Designing a minibinder against nucleoside 2-deoxyribosyltransferase

Target, nucleoside 2-deoxyribosyltransferase: MQTIKMKIAIVGSSHFCTEMVEYRDKLKALGHECELHEHYVARASGQMRELWERMQKEHAKVKIEHDYIRYHYNEILNSDAVLVLNFDKNGIKNYIGGNTLIEMGQAYVNNKKIFLLNPIPDMQYKEEIEALQPVVISSNLDLIKI

Starting binder: SERMSPEAKYLAMKKALQALDEGDDLGIYDDDPDFQAVMDRLAARFGGDREAVRRLSSEELFEAMMELLEQ

Modelled complex:
């Protein structure tokens, strides 16, 4: 009876790593596959936070950020769909930043279904977001299906 | 044949987006040929003027990035 199991890539700002873990677990409870980078999971738990911040200053920060970009690139490419966690940020409701928008663009050009947790934000590139044909689920994860 | 893998192109696009959004000195990437190729493709919309890329609206920049992703 598991005919709708999907591999879901979580997309969004790592500022929300706590929420990323929560939604990963909710998706897994619904029978989906969903993985997060181990560094995001560690940050969400509060473990090694101070050490992690020091490592970013002392290790090549640029190289670490490139490894995250490669991880997310491959995660989206290998997924069935993406779930965008568009929470409030920068004074904008349901904020989607430029980095997230490019990740949505990658999903779109690779024919991945795009789900938005929250409604499309009222911001300068609203029409460009709409052109990517996302499905707004308004926190109802049961709507994630192809 | 293609000069840049899809992953390398995507990485260079993300570097360019971040640098443009933060107003960073683009010279830090002078030795990064993938970054230079992406910047050249973005600048092609404006006669090759890379500094003009900094003045793109968010809409123009996103459209240019989508073109690169589709190639």
């Amino acid at each position: 009876m598991q005919t709708i199991k999907m591999k879901i890539a979580i997309v969004g700002s790592s500022h929300f790593c706590t929420e990323m873990v929560e939604y990963r677990d909710k998706l897994k409870a619904l029978g989906h596959e969903c993985e997060l980078h181990e560094h995001y999971v560690a940050r969400a738990s509060g473990q090694m936070r101070e050490l992690w911040e020091r490592m970013q200053k002392e290790h090549a920060k640029v190289k670490i950020e490139h490894d995250y970009i490669r991880y997310h690139y491959n995660e989206i490419l290998n997924s069935d769909a993406v779930l965008v966690l568009n929470f409030d940020k920068n004074g904008i409701k349901n904020y989607i930043g430029g980095n997230t928008l490019i990740e949505m663009g990658q999903a779109y050009v690779n024919n991945k279904k795009i789900f938005l947790l929250n409604p499309i934000p009222d911001m300068q590139y609203k029409e460009e977001i709409e052109a990517l044909q996302p499905v707004v689920i308004s926190s109802n994860l049961d709507l994630i299906k192809i | 044949s293609e000069r840049m893998s899809p992953e390398a192109k995507y990485l260079a696009m993300k570097k360019a987006l971040q640098a443009l959004d933060e107003g960073d000195d683009l010279g830090i990437y002078d030795d990064d040929p993938d970054f230079q190729a992406v910047m050249d493709r973005l600048a092609a919309r404006f006669g090759g003027d890379r500094e003009a890329v900094r003045r793109l609206s968010s809409e123009e920049l996103f459209e240019a990035m989508m073109e690169l992703l589709e190639q």

All structures and effects here are computed, not measured, and each effect comes from comparing modelled interfaces.

Trial 1. The starting binder is the reference until a variant improves on it. Its Y10, in helix 1, lies against target I69, Y73, I102 and Q106. What does the replacement Y10F do?

Prediction: Computed binding goes down sharply, and the binder has no reliable placement. Only a hydroxyl is removed, which suggests that this polar tip matters, perhaps near target Q106.

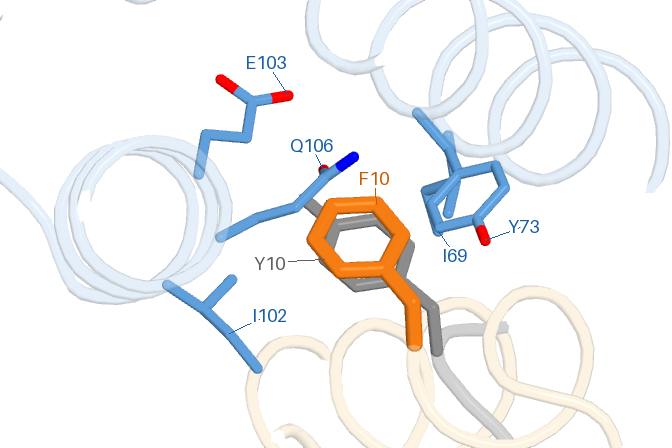
Y10F with target I69, Y73, I102, E103 and Q106; old side chains are gray, new ones orange and target residues blue. These views use one predicted model apiece and draw its polar contacts as dashes; only those that persist from model to model count as bonds in the text.

Trial 2. Binder S58, in helix 4, touches target Y125 and hydrogen-bonds to Q124. What if S58H is combined with Y10I, which removes the ring beside target Y73?

Prediction: The pair is disfavored by the calculation, and the docking is uncertain. Either the lost tyrosine or the bulkier histidine could be responsible.

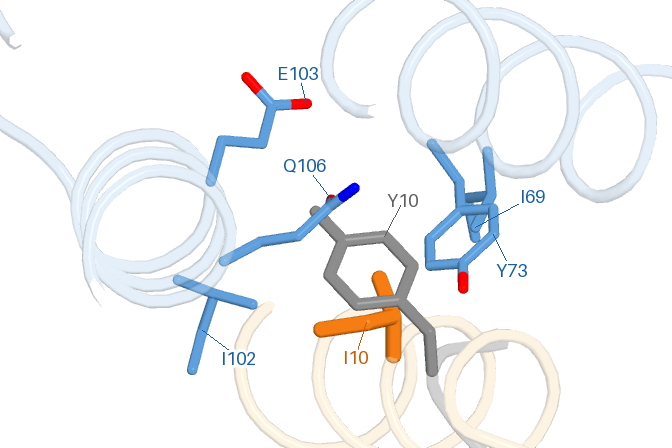
Y10I with target I69, Y73, I102, E103 and Q106.

Trial 3. Binder L17, in helix 1, rests on target G98 and I102. How does L17H fare?

Prediction: This is a far better predicted binder and becomes the reference. H17 keeps the same neighbors, while binder F62 gains contact with target I102. A flat, partly polar ring may suit the exposed backbone at target G98 better than leucine does.

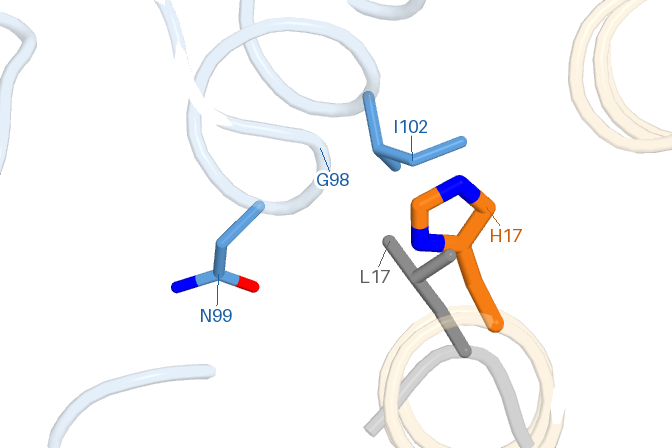
L17H with target G98, N99 and I102.

Trial 4. Binder K14 touches target I69 and I102, hydrogen-bonds to the N99 backbone and forms a salt bridge with E103. Binder E59 meets target Q124, Y125 and E128. What follows from K14A with E59A?

Prediction: The predicted effect is positive, and both replacements join the reference. A14 retains only target I69, and A59 only target E128. Binder F62, E63 and M66 gain target G105, E128 and Y108, respectively, while binder Y10 loses target I102. Less repulsion from target E128 may let helix 4 settle closer, but neither replacement is tested alone.

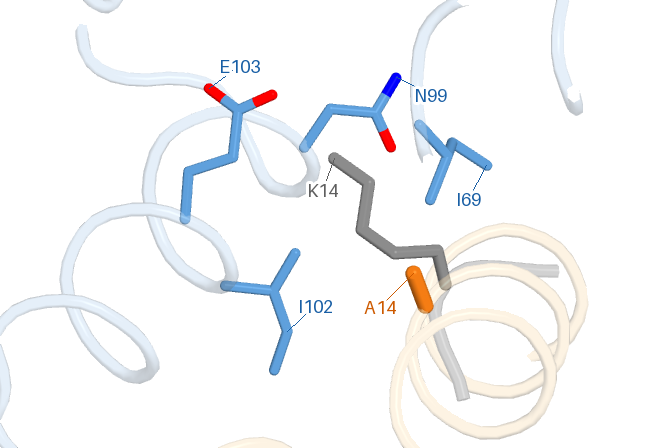
K14A with target I69, N99, I102 and E103.

Trial 5. Binder L11, in helix 1, sits against target H66 and I69. What happens with L11E?

Prediction: Computed binding is about level, so L11 stays. E11 adds a hydrogen bond to target H66 and a salt bridge to R70, and binder Y10 hydrogen-bonds to target Q106. These gains may only repay the cost of partly burying a charge.

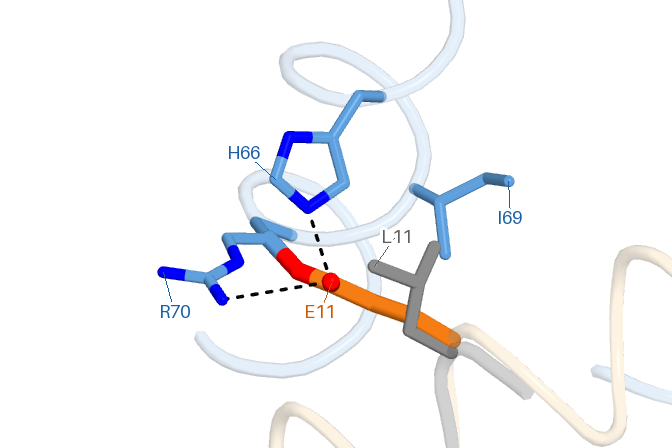
L11E with target H66, I69 and R70.

Trial 6. Binder I28, in a loop, grazes target V62. What is the effect of I28A?

Prediction: The calculation is essentially indifferent, and the reference stands. Alanine makes no lasting target contact, so the original touch probably contributes little.

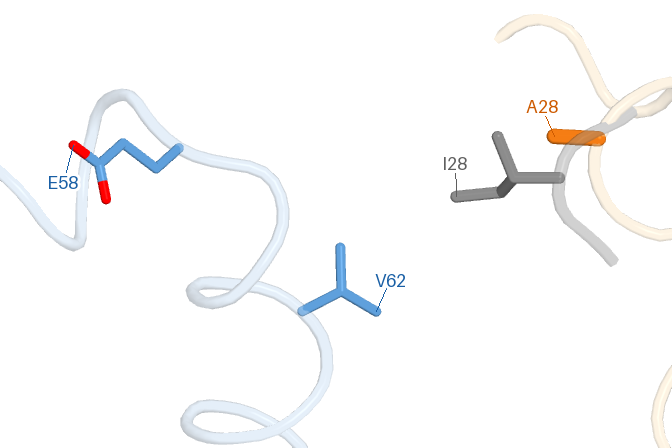
I28A with target E58 and V62.

Trial 7. Binder F35, in helix 2, has no persistent target contact. What if F35Y accompanies L11E, beside target H66 and I69?

Prediction: The pair is predicted to destabilize the complex greatly, and no dependable arrangement emerges. Since L11E alone is neutral, suspicion falls on F35Y or the combination. The contacts offer no explanation, though a new hydroxyl might disturb the binder's fold.

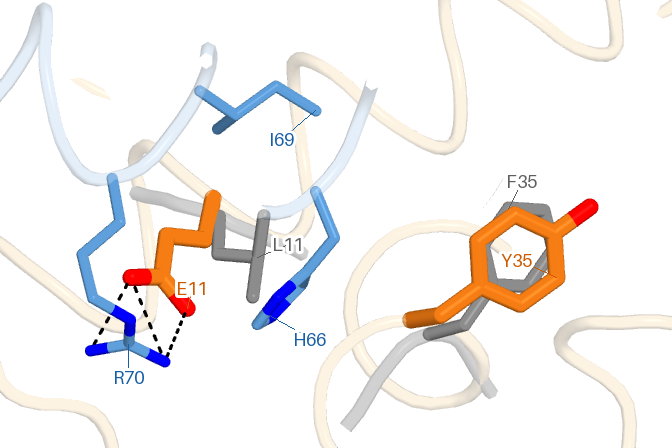
L11E and F35Y with target H66, I69 and R70.

Trial 8. Binder K15, in helix 1, leans on target H66. How does K15R compare?

Prediction: The predicted effect is neutral, and K15 remains. Arginine keeps the contact and adds a hydrogen bond to target H66, which may merely replace one with water.

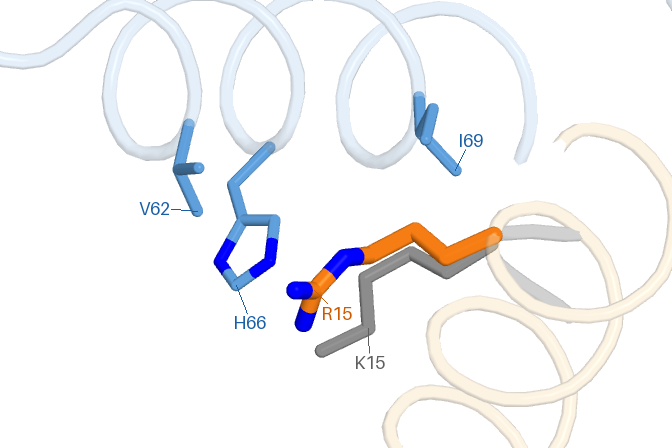
K15R with target V62, H66 and I69.

Trial 9. Binder H17 covers target G98 and I102. What does H17F do?

Prediction: It is strongly disfavored by the calculation. F17 touches the same residues, but contacts shift elsewhere: binder Y10 and M13 gain target I102, while binder Q18, S58 and M65 lose target N99, Q124 and I102, respectively. A ring alone seems insufficient; histidine's polarity or smaller size probably matters.

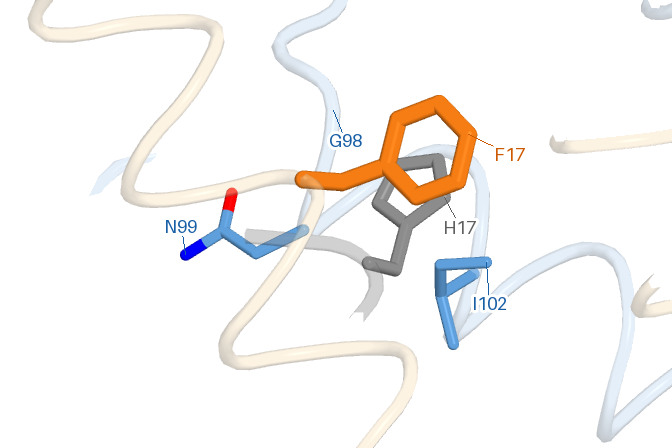
H17F with target G98, N99 and I102.

Trial 10. Binder L11 contacts target H66 and I69, and binder H17 contacts target G98 and I102. What comes of L11E with H17M?

Prediction: Computed binding goes down steeply. M17 also reaches target Y125, and E11 forms a salt bridge with target R70 as binder E7 loses its own. H17M is the likelier cause, since L11E alone changes little and methionine, like leucine and phenylalanine, lacks histidine's polar nitrogens.

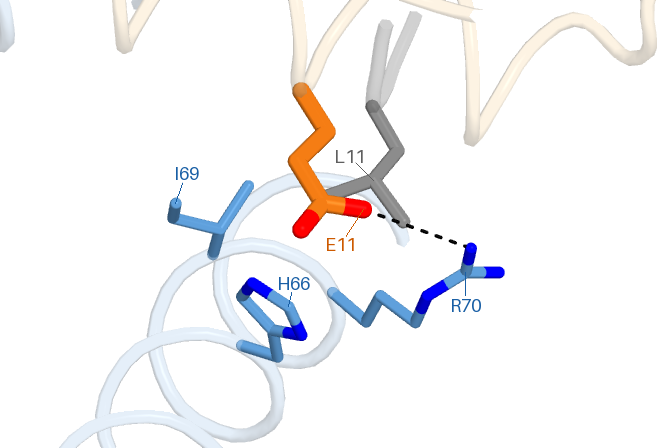
L11E with target H66, I69 and R70.

Trial 11. Binder Y10 now touches target I69, Y73 and Q106, and the adjacent L11 shares target I69. How do Y10F and L11E fare together?

Prediction: The variant is a poorer predicted binder. F10 adds target I102 and E103, E11 pairs with target R70, and binder H17 hydrogen-bonds to the backbone of target G98. In line with trial 1, the missing hydroxyl seems to outweigh the added contacts.

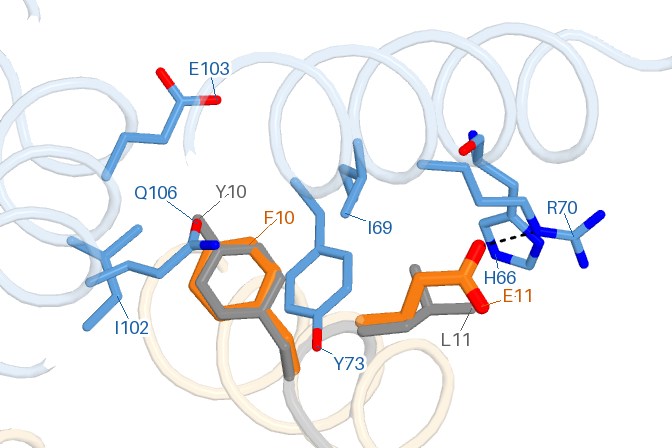
Y10F and L11E with target H66, I69, R70, Y73, I102, E103 and Q106.

Trial 12. In helix 1, binder P6 brushes target Y73, and binder Q18 lies against target N99. What results from P6A with Q18E?

Prediction: The predicted effect is strongly negative, leaving the binder's position unresolved. Losing proline could alter the start of the helix, or a charge could be unwelcome near target N99; the trial cannot separate the two.

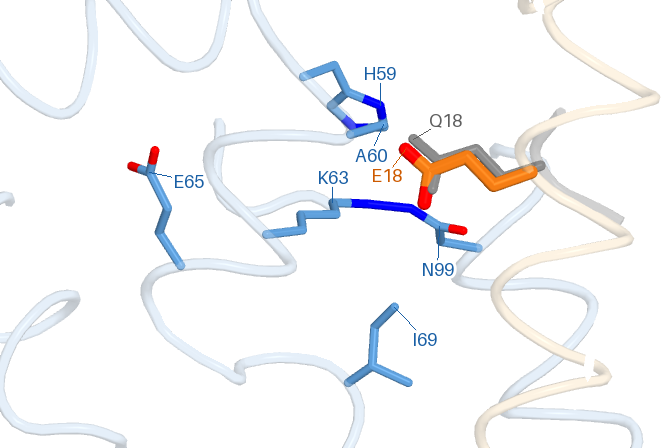
Q18E with target H59, A60, K63, E65, I69 and N99.

Trial 13. Binder S57, in a loop, has no regular partner on the target. What does S57D change?

Prediction: Computed binding hardly moves, and S57 is kept. D57 hydrogen-bonds to target Q124 while binder S58 loses its contact there, so one interaction may simply substitute for another.

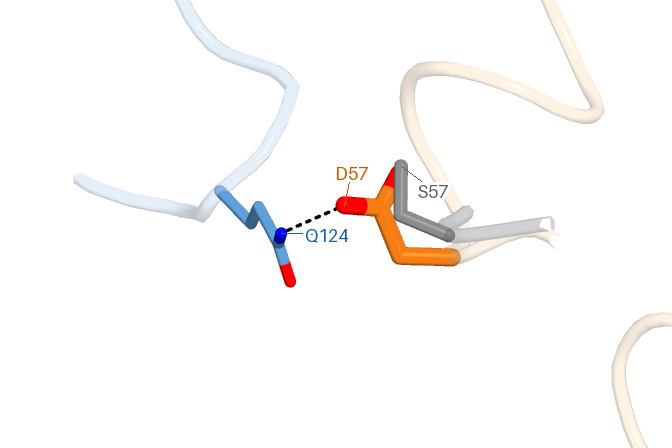
S57D with target Q124.

Trial 14. Binder E7, in helix 1, forms a salt bridge with target R70 and a backbone hydrogen bond with Y73. What happens with E7Q?

Prediction: It is neither favored nor disfavored, and E7 stays. Q7 keeps its hold on target Y73 but loses R70, while binder Y10 gains a hydrogen bond to target Q106. The salt bridge appears dispensable.

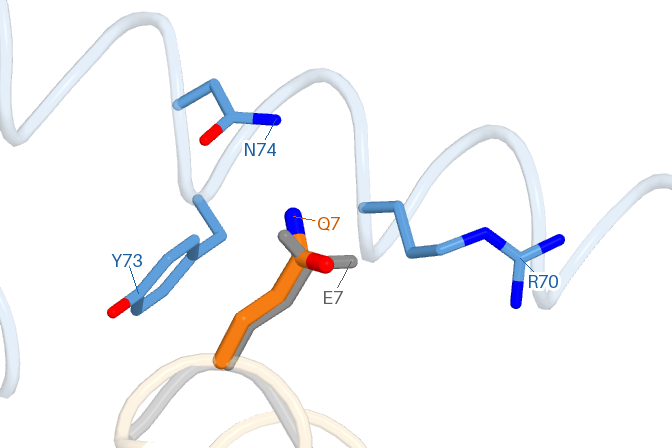
E7Q with target R70, Y73 and N74.

Trial 15. Binder M66, in helix 4, nestles against target G105, Y108 and L132. How does M66Q fare?

Prediction: The result is a much poorer predicted binder, with no trustworthy docking. Glutamine is similar in length, but its amide probably suits this greasy patch badly.

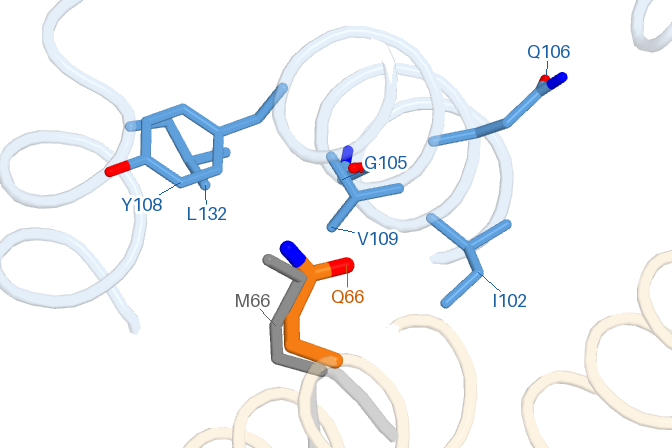
M66Q, overlaid on the reference pose, with target I102, G105, Q106, Y108, V109 and L132.

Trial 16. Binder F62 spans target L101, I102, G105, E128 and L132, a helical turn from binder M66. What do F62I and M66K do together?

Prediction: They are predicted to destabilize the complex severely, and the binder cannot be placed with confidence. Isoleucine likely covers less surface, while lysine would bring charge into a nonpolar patch. Either could account for the loss.

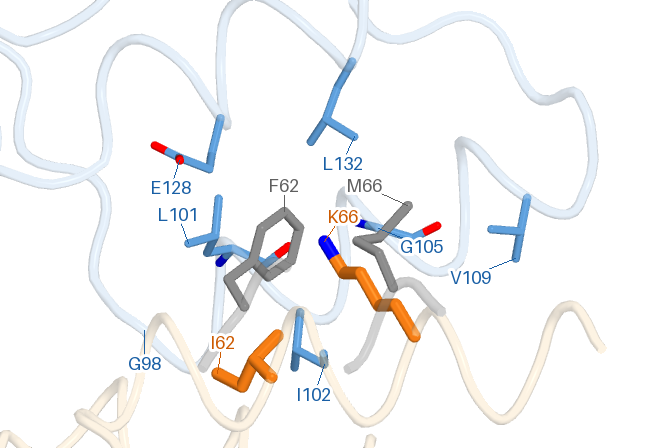
F62I and M66K, overlaid on the reference pose, with target G98, L101, I102, G105, V109, E128 and L132.

Trial 17. Binder E63, in helix 4, touches the like-charged target E128. What is the effect of E63K?

Prediction: Computed binding stays about the same, so E63 remains. K63 still touches target E128 and removes the repulsion, but forms no salt bridge. Water may screen these charges.

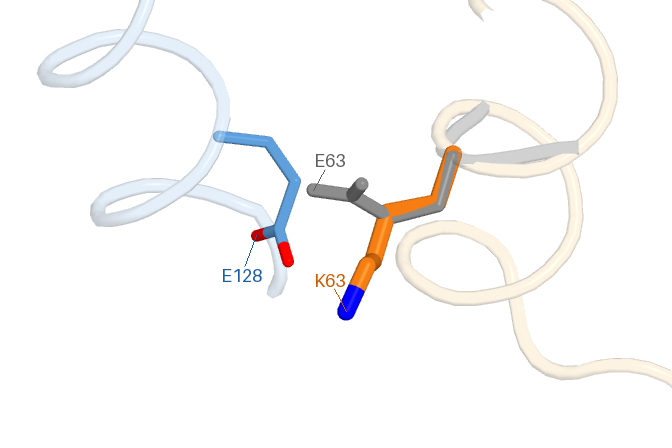
E63K with target E128.

Trial 18. Binder E7 meets target R70 and Y73, and binder H17 meets target G98 and I102. What follows from E7K with H17L?

Prediction: The calculation heavily disfavors the pair and finds no convincing placement. H17L reverses the large gain of trial 3, and K7 may also repel target R70, though their shares are unknown.

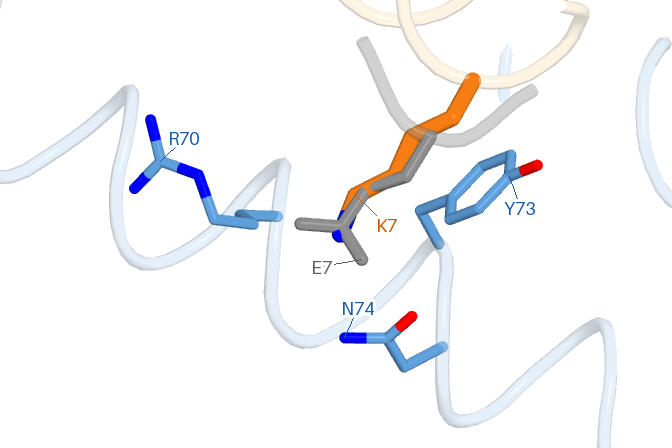
E7K with target R70, Y73 and N74.

The best design is that of trial 4, carrying K14A, L17H and E59A, and it is a far better predicted binder than the start: SERMSPEAKYLAMAKAHQALDEGDDLGIYDDDPDFQAVMDRLAARFGGDREAVRRLSSAELFEAMMELLEQ

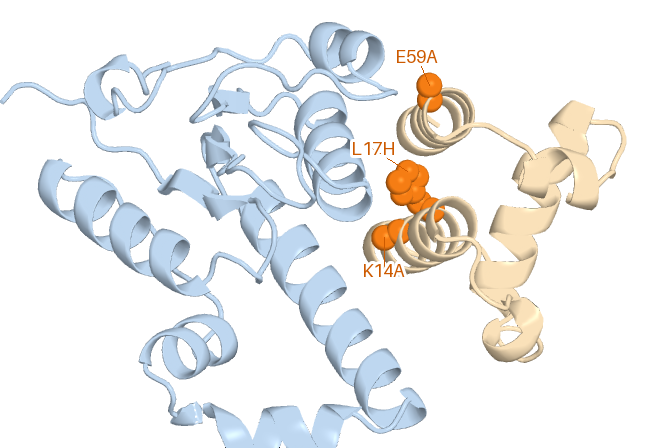
The final complex, with the target pale blue, the binder pale orange, and K14A, L17H and E59A as orange spheres.

The predictions favor an interface carried by binder helices 1 and 4. On helix 1, they prefer histidine at 17, against target G98 and I102, over the nonpolar side chains tried, and tyrosine with its hydroxyl at 10, beside target I69, Y73 and Q106. On helix 4, they favor keeping the large nonpolar F62 and M66 over target G105 and L132, with more direct evidence for M66. Binder M65 and L69 extend that surface but are untested. Alanines at binder 14 and 59 are favored as a pair over the original charged residues.

Added hydrogen bonds or salt bridges at binder 11, 15 and 57 bring no predicted gain, nor does reversing the charge at 63. The predictions argue against a polar side chain at binder 66, a nonpolar one at 17 and removal of the hydroxyl at 10. They also suggest caution with F35Y, P6A, Q18E, S58H and E7K, each seen only in a disfavored pair.